# Designing a minibinder against THEM4

The target is the acyl-coenzyme A thioesterase THEM4 from Prevotellaceae.

Target sequence: MKKIKNPWREKGGYDCFGCSPDNPIGLHMEFFEDGDDIVCFWCPQQHYQGWINTMHGGIISTLIDEIAGWTVMRKLQATGVTGKLEVTFKKPVMTTEPQITLRAHIIKQVRNIAVIAVTLEDGQGVICDEGTAIYFMQPEERAREMGFMGCDVEAETFFSM

Starting binder sequence: NPEMDRLIARAEEAIKAKSIREIKKRIKALQRLAKRIKDHDKKIFIYYVLDELNRSLRKLEAQ

A model of the two together, with the target as the first chain:
């Protein structure tokens, strides 16, 4: 796996709820590239609950939406907007879960439309949620006007496996 | 961290051996270590190893 560099860290006004490390109420998501997949390891916390000790479905949906957007930035070198987000909640995610893993990949691309599949696993590898995002990509010129200069990776991060 | 390095090496051995029993044992050991580790980068590295172990386990159990 290789850690994906945050292309927005140096941009003034950047304070994304999903991925800004400096947003005091943010999710602080980080992303890694593993072949065709984009991966995020994330730790639930009690203040993200919906029902007692369960993750709020809106937070689960935000996590899924964010990794889908990062998949487009990294794999397609584009920015855009989520046009549709569909989430299937198969098993509750407990706020006491030590860690969850999100994994995403492009399942198809037609013109400026990308379709991303996302899974969310608990610490036991059980799939708790699945998502599909339909993402509308902006033209390259528009992305550059917003300050997007591409999405690259750091040095390869391997464990001895 | 010597404990972390040892557990990672044993996780690699368990995956190469395709041993369900050893993979499950390594998952538990690394989950316990992750609870004690405070360093963010070291925690993330343990999560990478856990993801690989969980994926390997799923492939073996599906056969």
């Amino acid at each position: 796996m290789k850690k994906i560099k945050n292309p927005w860290r140096e941009k003034g006004g950047y304070d994304c709820f999903g991925c800004s490390p400096d947003n005091p109420i943010g999710l602080h998501m980080e992303f890694f590239e593993d072949g065709d997949d984009i991966v995020c390891f994330w730790c639930p916390q009690q203040h993200y609950q919906g029902w007692i000790n369960t993750m709020h479905g809106g937070i689960i949906s935000t996590l899924i939406d964010e990794i889908a957007g990062w998949t487009v930035m990294r794999k397609l070198q584009a920015t855009g907007v989520t046009g549709k987000l569909e989430v299937t909640f198969k098993k509750p995610v407990m706020t006491t879960e030590p860690q969850i893993t999100l994994r995403a990949h492009i399942i198809k691309q037609v013109r400026n439309i990308a379709v991303i599949a996302v899974t969310l696993e608990d610490g036991q590898g059980v799939i708790c949620d699945e998502g599909t995002a339909i993402y509308f990509m902006q033209p390259e010129e528009r992305a550059r006007e917003m300050g997007f200069m591409g999405c690259d990776v750091e040095a390869e991060t391997f464990f001895s496996m | 961290n010597p404990e972390m390095d040892r557990l990672i090496a044993r996780a690699e051995e368990a995956i190469k051996a395709k041993s369900i029993r050893e993979i499950k044992k390594r998952i538990k050991a690394l989950q316990r270590l992750a609870k004690r580790i405070k360093d963010h980068d070291k925690k993330i590295f343990i999560y990478y190893v856990l993801d690989e172990l969980n994926r390997s386990l799923r492939k073996l159990e599906a056969q």

All structures and binding effects described here are computed rather than measured, so they may be mistaken.

1. What does Y47N, in the binder's third helix, do to the starting design? It is predicted to weaken binding. The mutation trades an aromatic ring for a small amide, but neither version can be placed reliably on the target, so contacts offer no explanation. The starting design remains the reference, the best design so far and the one on which the next mutation is made.

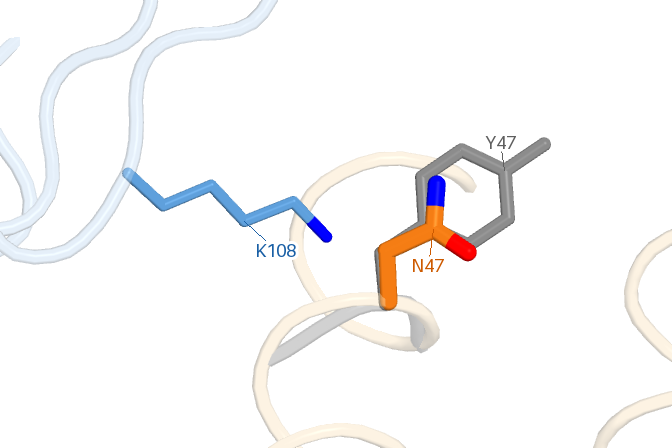
Y47N near target K108, with the old binder laid onto the new pose, the old side chain in gray, the new one in orange and the target residue in blue. In every panel, a dashed line is a polar contact in that particular model; only those that persist from model to model count as bonds in the text.

2. Does A11V, a slightly larger side chain in the first helix, make a difference? It is predicted to be neutral. The binder still has no well-defined position on the target, and the alanine stays.

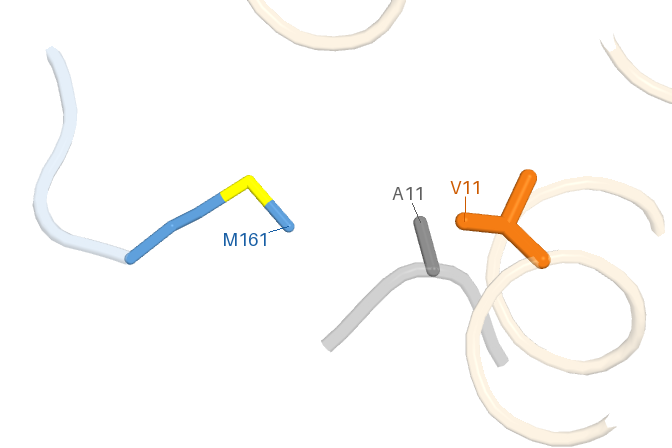
A11V shown with target M161.

3. What happens when F45Q puts a polar side chain in the third helix? By the model, the design is far more likely to bind. It now docks in a well-defined way, with Q45 against target F158 and F159. The phenylalanine may have been too bulky to fit beside those rings, though there is no reliable earlier pose to check. This variant becomes the reference.

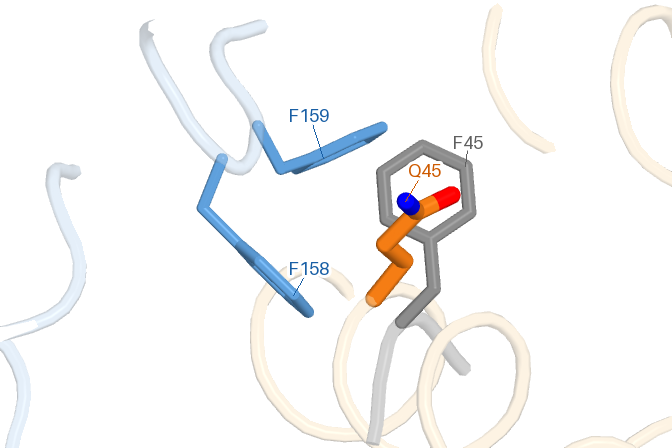
F45Q beside target F158 and F159.

4. How does V49T fare, one helical turn along? It is predicted to destabilize the complex severely. Binder V49 rests against target F159 and M161, whereas threonine makes no lasting contact. Binder I8 also loses target F159, and binder Q45 loses target F158. Since valine and threonine are similar in shape, the likely problem is a hydroxyl facing a greasy patch. Valine stays.

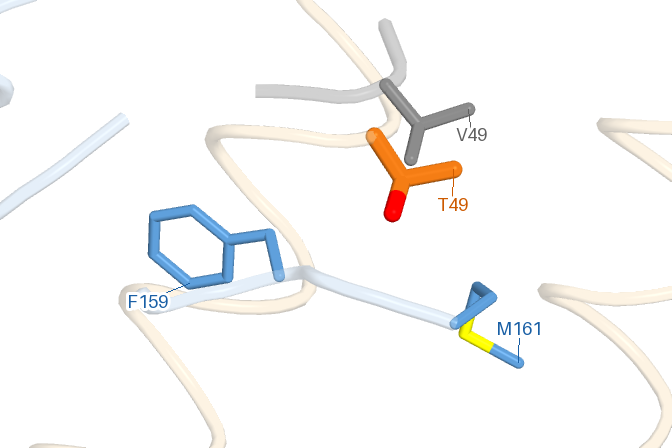
V49T with target F159 and M161.

5. What about Q45L, which makes that position hydrophobic? The variant is expected to be a much weaker binder and is set aside. Glutamine touches both target F158 and F159, while leucine reaches only F159, and a new contact between binder R55 and target R103 does not compensate. Leucine's branched shape may sit awkwardly here despite its oily neighbors.

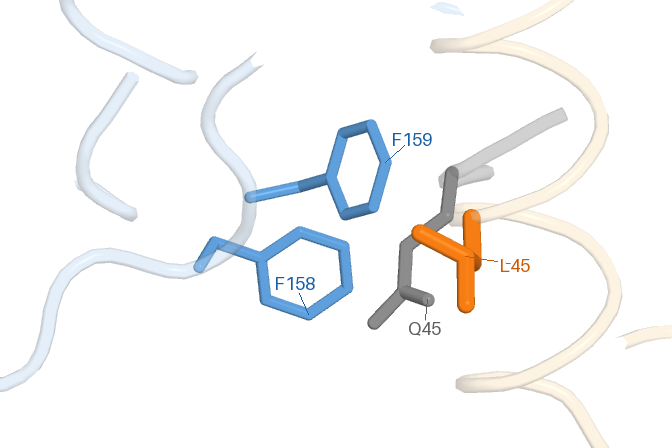
Q45L next to target F158 and F159.

6. What follows from R58T, near the end of the third helix? The mutation is predicted to be deleterious. Binder R58 forms a salt bridge with target E121 and a hydrogen bond to the backbone of target G125. Threonine keeps neither, presumably because it lacks both the charge and the reach. The reference keeps its arginine.

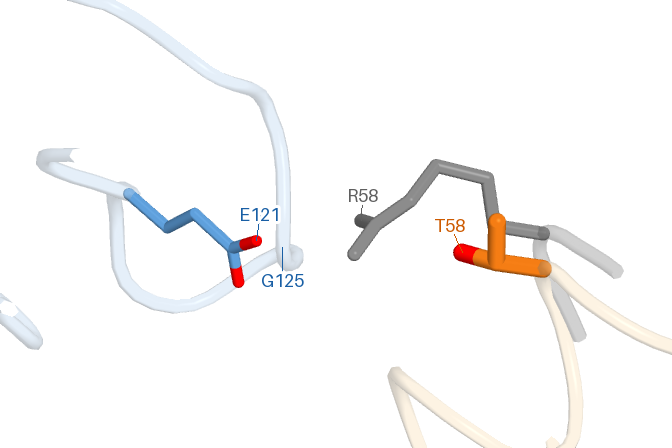
R58T with target E121 and G125.

7. What if Q45G removes a side chain altogether? Predicted binding is about the same, and Q45 is retained. Glycine only grazes target F159 and gives up target F158, so glutamine's packing appears dispensable. This suggests that F45Q helped mainly by removing an obstacle.

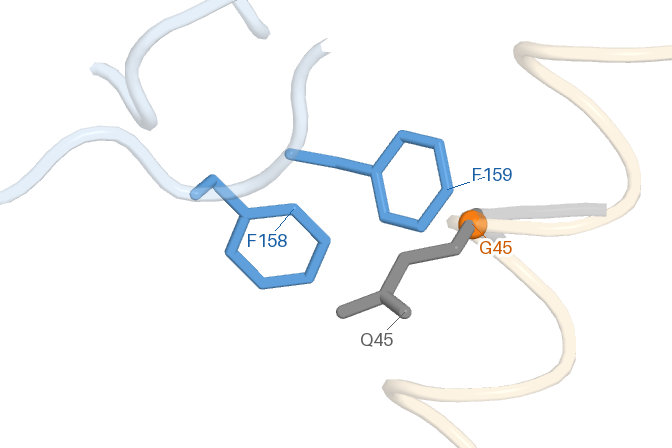
Q45G beside target F158 and F159.

8. How does the third helix take N54R? The mutation is predicted to be neutral and is not carried forward. Asparagine touches target G125, while arginine also lies against target Q124 and hydrogen bonds to the backbone of target G123. Binder Q31 gains a hydrogen bond to target Q124 as well. Here, extra contacts do not translate into a better prediction.

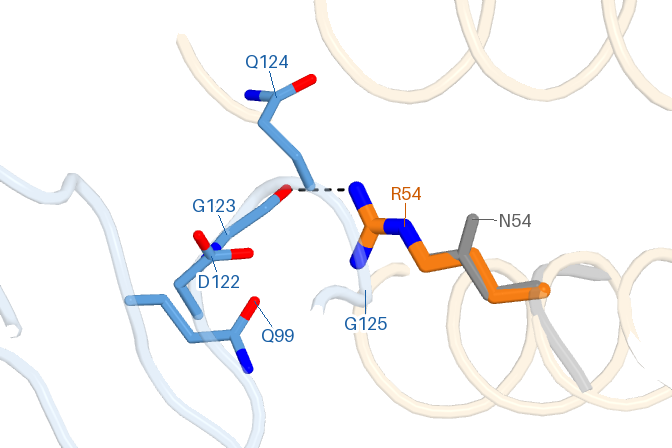
N54R among target Q99, D122, G123, Q124 and G125.

9. What do Y48H and R55W do together in the third helix? By the model, this variant is far less likely to bind, and its placement becomes uncertain. In the reference, binder Y48 nestles among target M1, D34, F41, F159 and M161 and hydrogen bonds to D34, while binder R55 sits near the like charge of target R103. Losing so well connected a tyrosine is a plausible cause, but the bulky tryptophan could also contribute. Neither mutation is kept.

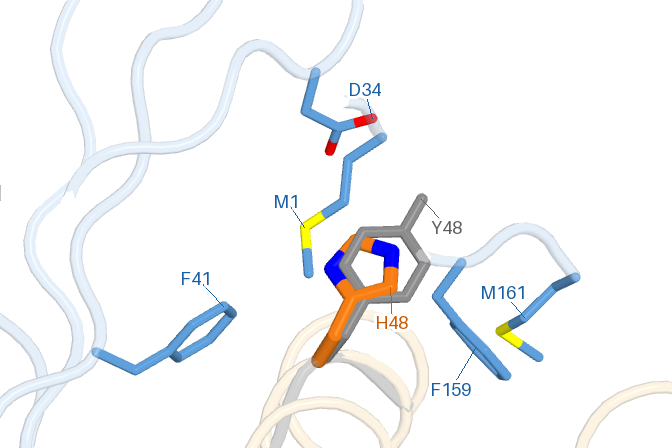
Y48H, with the variant laid onto the earlier design's pose, among target M1, D34, F41, F159 and M161.

10. What does a ring at position 54, through N54H, bring? It is predicted to strengthen binding, and the variant becomes the reference. Histidine lies against target Q124 and G125, where asparagine met only G125. Binder Q31 gains a hydrogen bond to target Q124, and binder R58 picks up target I127. The neutral N54R also made the Q124 contacts, so the difference may lie in the fit of the compact ring or in the added packing by R58.

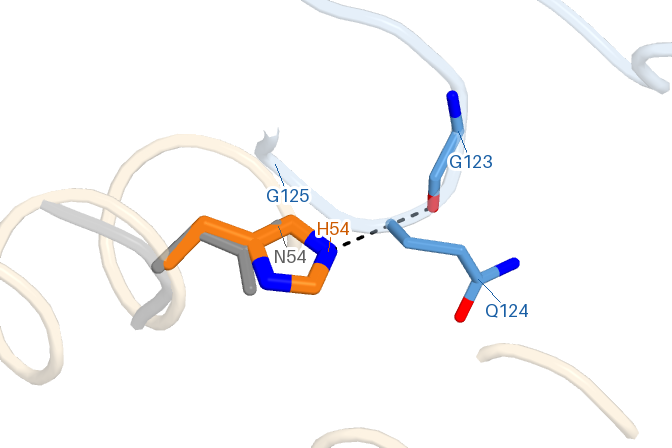
N54H beside target G123, Q124 and G125.

11. How do E12R in the first helix and D51S in the third work as a pair? They are predicted to stabilize the complex, and both enter the reference. Binder R12 keeps the glutamate's contact with target M161 and adds a hydrogen bond to the backbone of target S160. Binder D51 had a salt bridge with target R103 but sat near the negative charge of target E121. Serine only brushes these residues, and binder E52 now pairs with R103. The swap may relieve repulsion while preserving a salt bridge, but neither mutation can be credited alone.

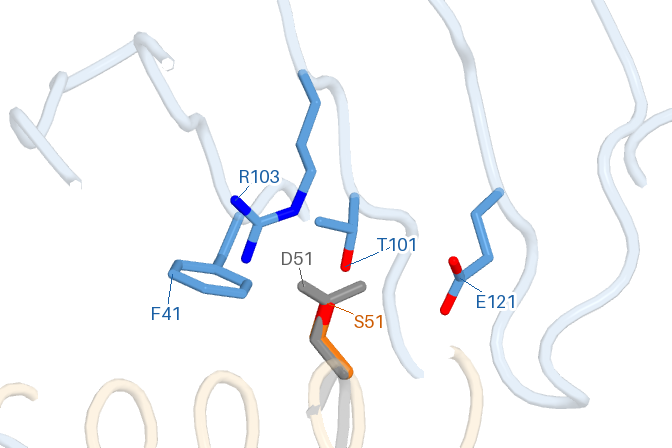
D51S with target F41, T101, R103 and E121.

12. Does I8Y, in the first helix, alter the picture? The variant is expected to bind about as well as the reference. Isoleucine and tyrosine both lean on target F159, and the ring seems to offer nothing extra. I8 stays.

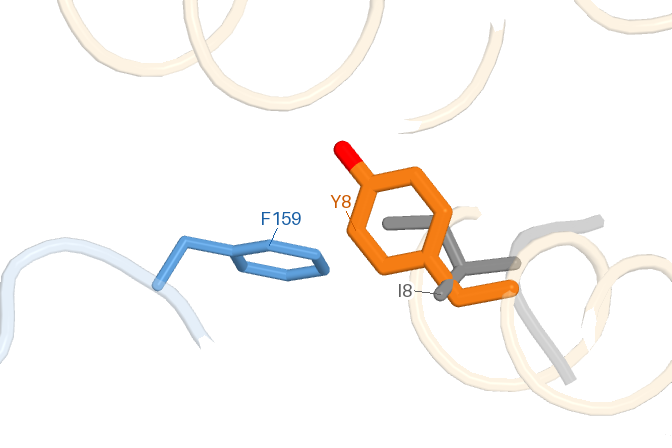
I8Y next to target F159.

13. What comes of trading a ring for an aliphatic side chain with Y47L? The predicted effect is neutral. Leucine meets target F41 and Q99 just as tyrosine does, so these contacts appear not to need an aromatic residue. The reference is unchanged.

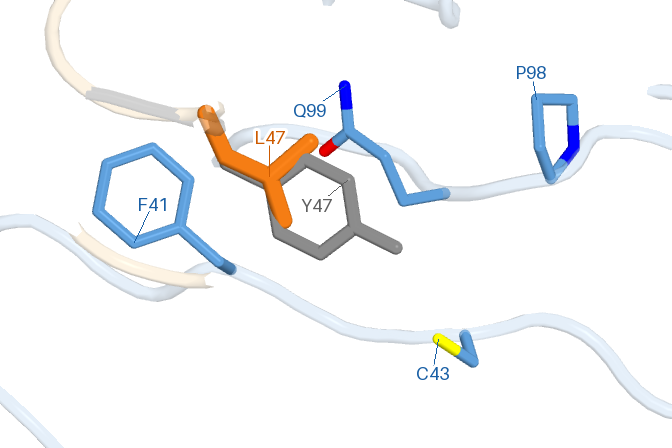
Y47L with target F41, C43, P98 and Q99.

14. What happens when S51F enlarges position 51? It is predicted to weaken binding sharply, so serine stays. Serine only skims target F41, T101, R103 and E121, whereas phenylalanine presses against the last three. Binder R55 loses its contact with target R103, although binder H54 gains a hydrogen bond to the backbone of target Q124. A large nonpolar ring probably crowds this charged site and screens it from water.

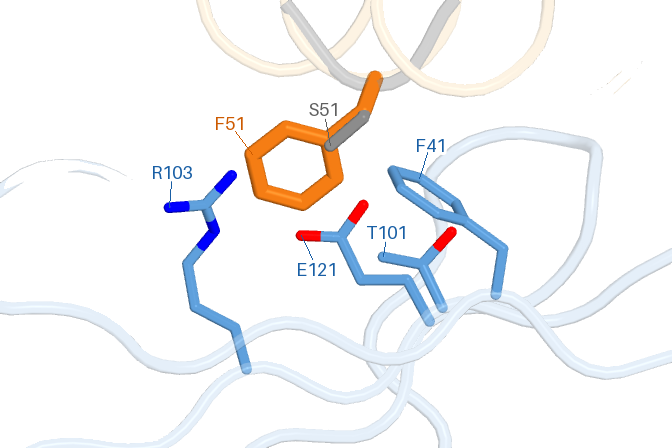
S51F among target F41, T101, R103 and E121.

15. And what about S51N at the same spot? By the model, the design is about as likely to bind as before. Asparagine replaces serine's faint contacts with packing on target T101 and hydrogen bonds to target R103 and E121. Those bonds may only repay the cost of displacing water. Serine is retained, though either small, uncharged polar residue seems to fit.

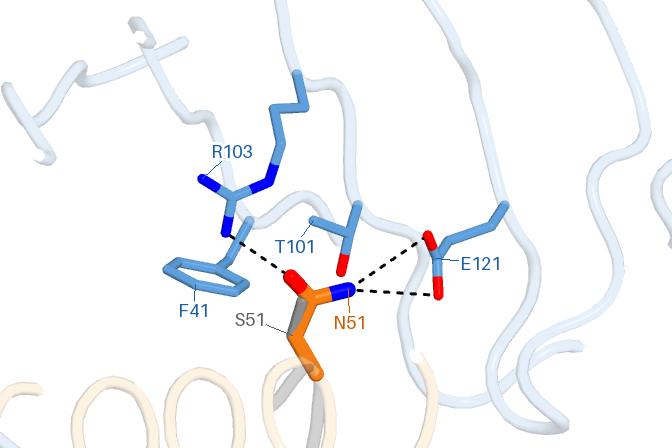
S51N with target F41, T101, R103 and E121.

16. How does the binder respond to Y47G? The mutation is predicted to be neutral and is not adopted. Glycine has only a glancing contact with tyrosine's partners, target F41 and Q99, and binder H40 stops packing against target E30. The Y47 side chain thus seems to matter little in this reference, which leaves the predicted cost of Y47N in the starting design unexplained.

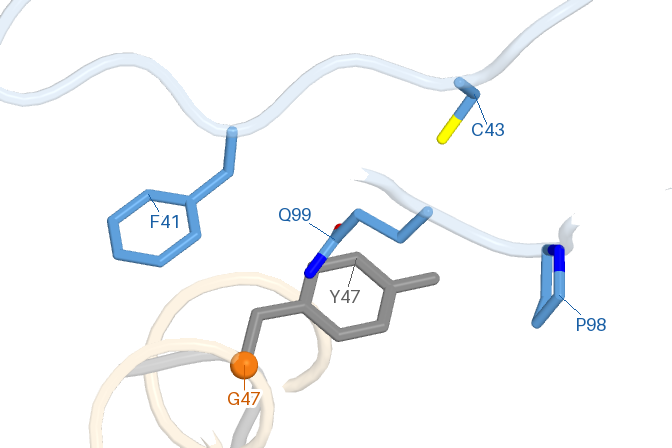
Y47G beside target F41, C43, P98 and Q99.

17. What does Q45M do? It leaves predicted binding essentially unchanged, and glutamine stays. Methionine reaches both target F158 and F159, as glutamine does. Polarity therefore appears unnecessary here, and a slender, flexible hydrophobic chain seems to fit equally well.

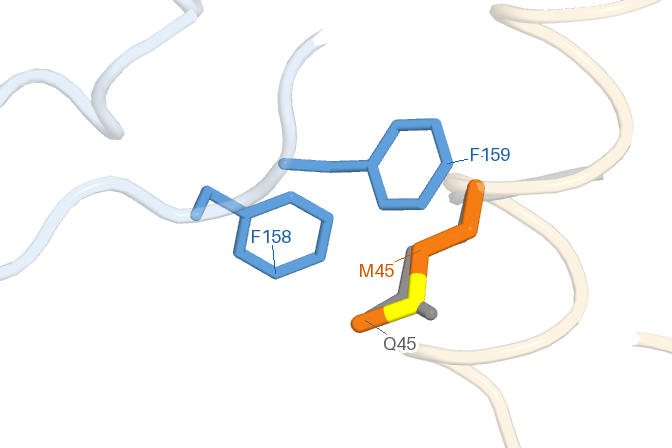
Q45M with target F158 and F159.

18. How does Q45L fare now that the reference carries R12, S51 and H54? It is predicted to be deleterious, though less so than before, and is dropped. Leucine again keeps target F159 but loses F158, and binder Q31 loses its hydrogen bond to target Q124. Glycine also lacked the F158 contact without a predicted penalty, so shape is the likelier cause. Leucine and phenylalanine both fork at the gamma carbon, which glutamine and methionine do not.

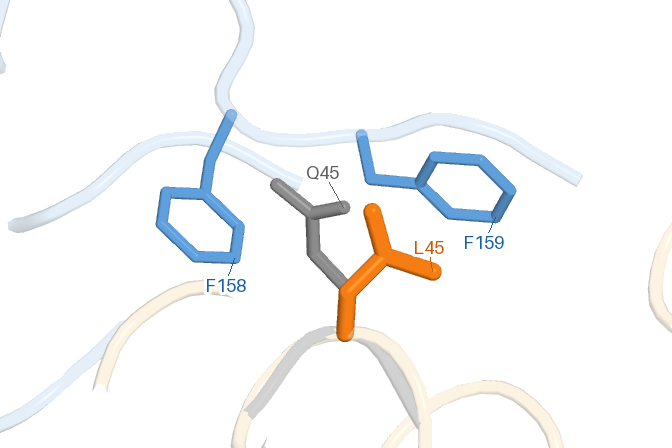
Q45L shown against target F158 and F159.

19. What is the effect of R58N? The variant is expected to be a weaker binder, so arginine remains. Asparagine scarcely reaches target G125, giving up the backbone hydrogen bond there, the salt bridge with target E121 and the packing on target I127. A new hydrogen bond from binder H54 to the backbone of target Q124 does not make up for it. As with R58T, length and positive charge seem to be what is missing.

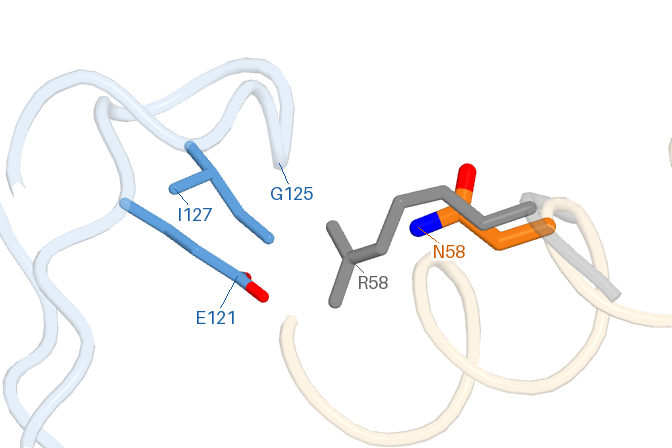
R58N with target E121, G125 and I127.

The best design overall is the reference from trial 11, which carries E12R, F45Q, D51S and N54H. It is expected to be a far stronger binder than the start, and its interface is modelled with confidence.

Final binder sequence: NPEMDRLIARAREAIKAKSIREIKKRIKALQRLAKRIKDHDKKIQIYYVLSELHRSLRKLEAQ

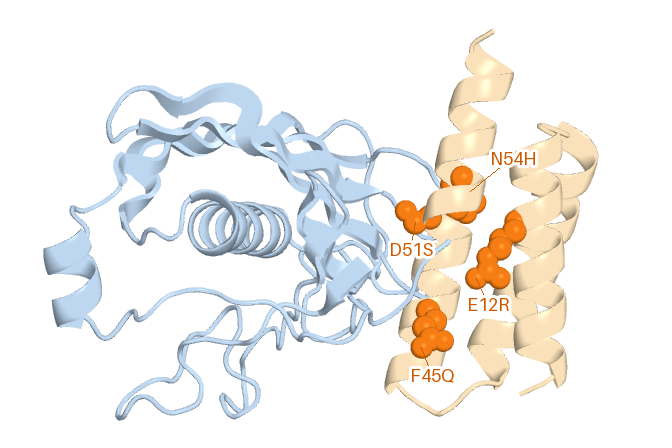
The whole final complex, with the target in pale blue, the binder in pale orange and the side chains that differ from the start as orange spheres.

What does this target want from a binder? The predictions favor a helix that covers the target's hydrophobic F41, F158, F159 and M161. Binder V49 is the clearest case for a nonpolar side chain, since even threonine is strongly disfavored. Binder Y48 looks like a central anchor, combining broad packing with a hydrogen bond to target D34, although it was only changed alongside R55. Binder I8 and I44 extend this surface.

On the polar side, the predictions favor a long, positive arginine at binder position 58 to reach target E121, and histidine at 54 against the target loop from G123 to G125. They prefer a small, uncharged polar residue at binder position 51, with binder E52 pairing with target R103. That arrangement arrived together with binder R12, which reaches the backbone of target S160, so the two are best kept together.

Binder position 45 accepts glutamine, methionine or glycine, position 47 tolerates leucine or glycine once the interface is established, and position 8 takes isoleucine or tyrosine. The predictions argue against phenylalanine or leucine at 45, a polar group at 49, a bulky ring at 51 and a short, uncharged side chain at 58.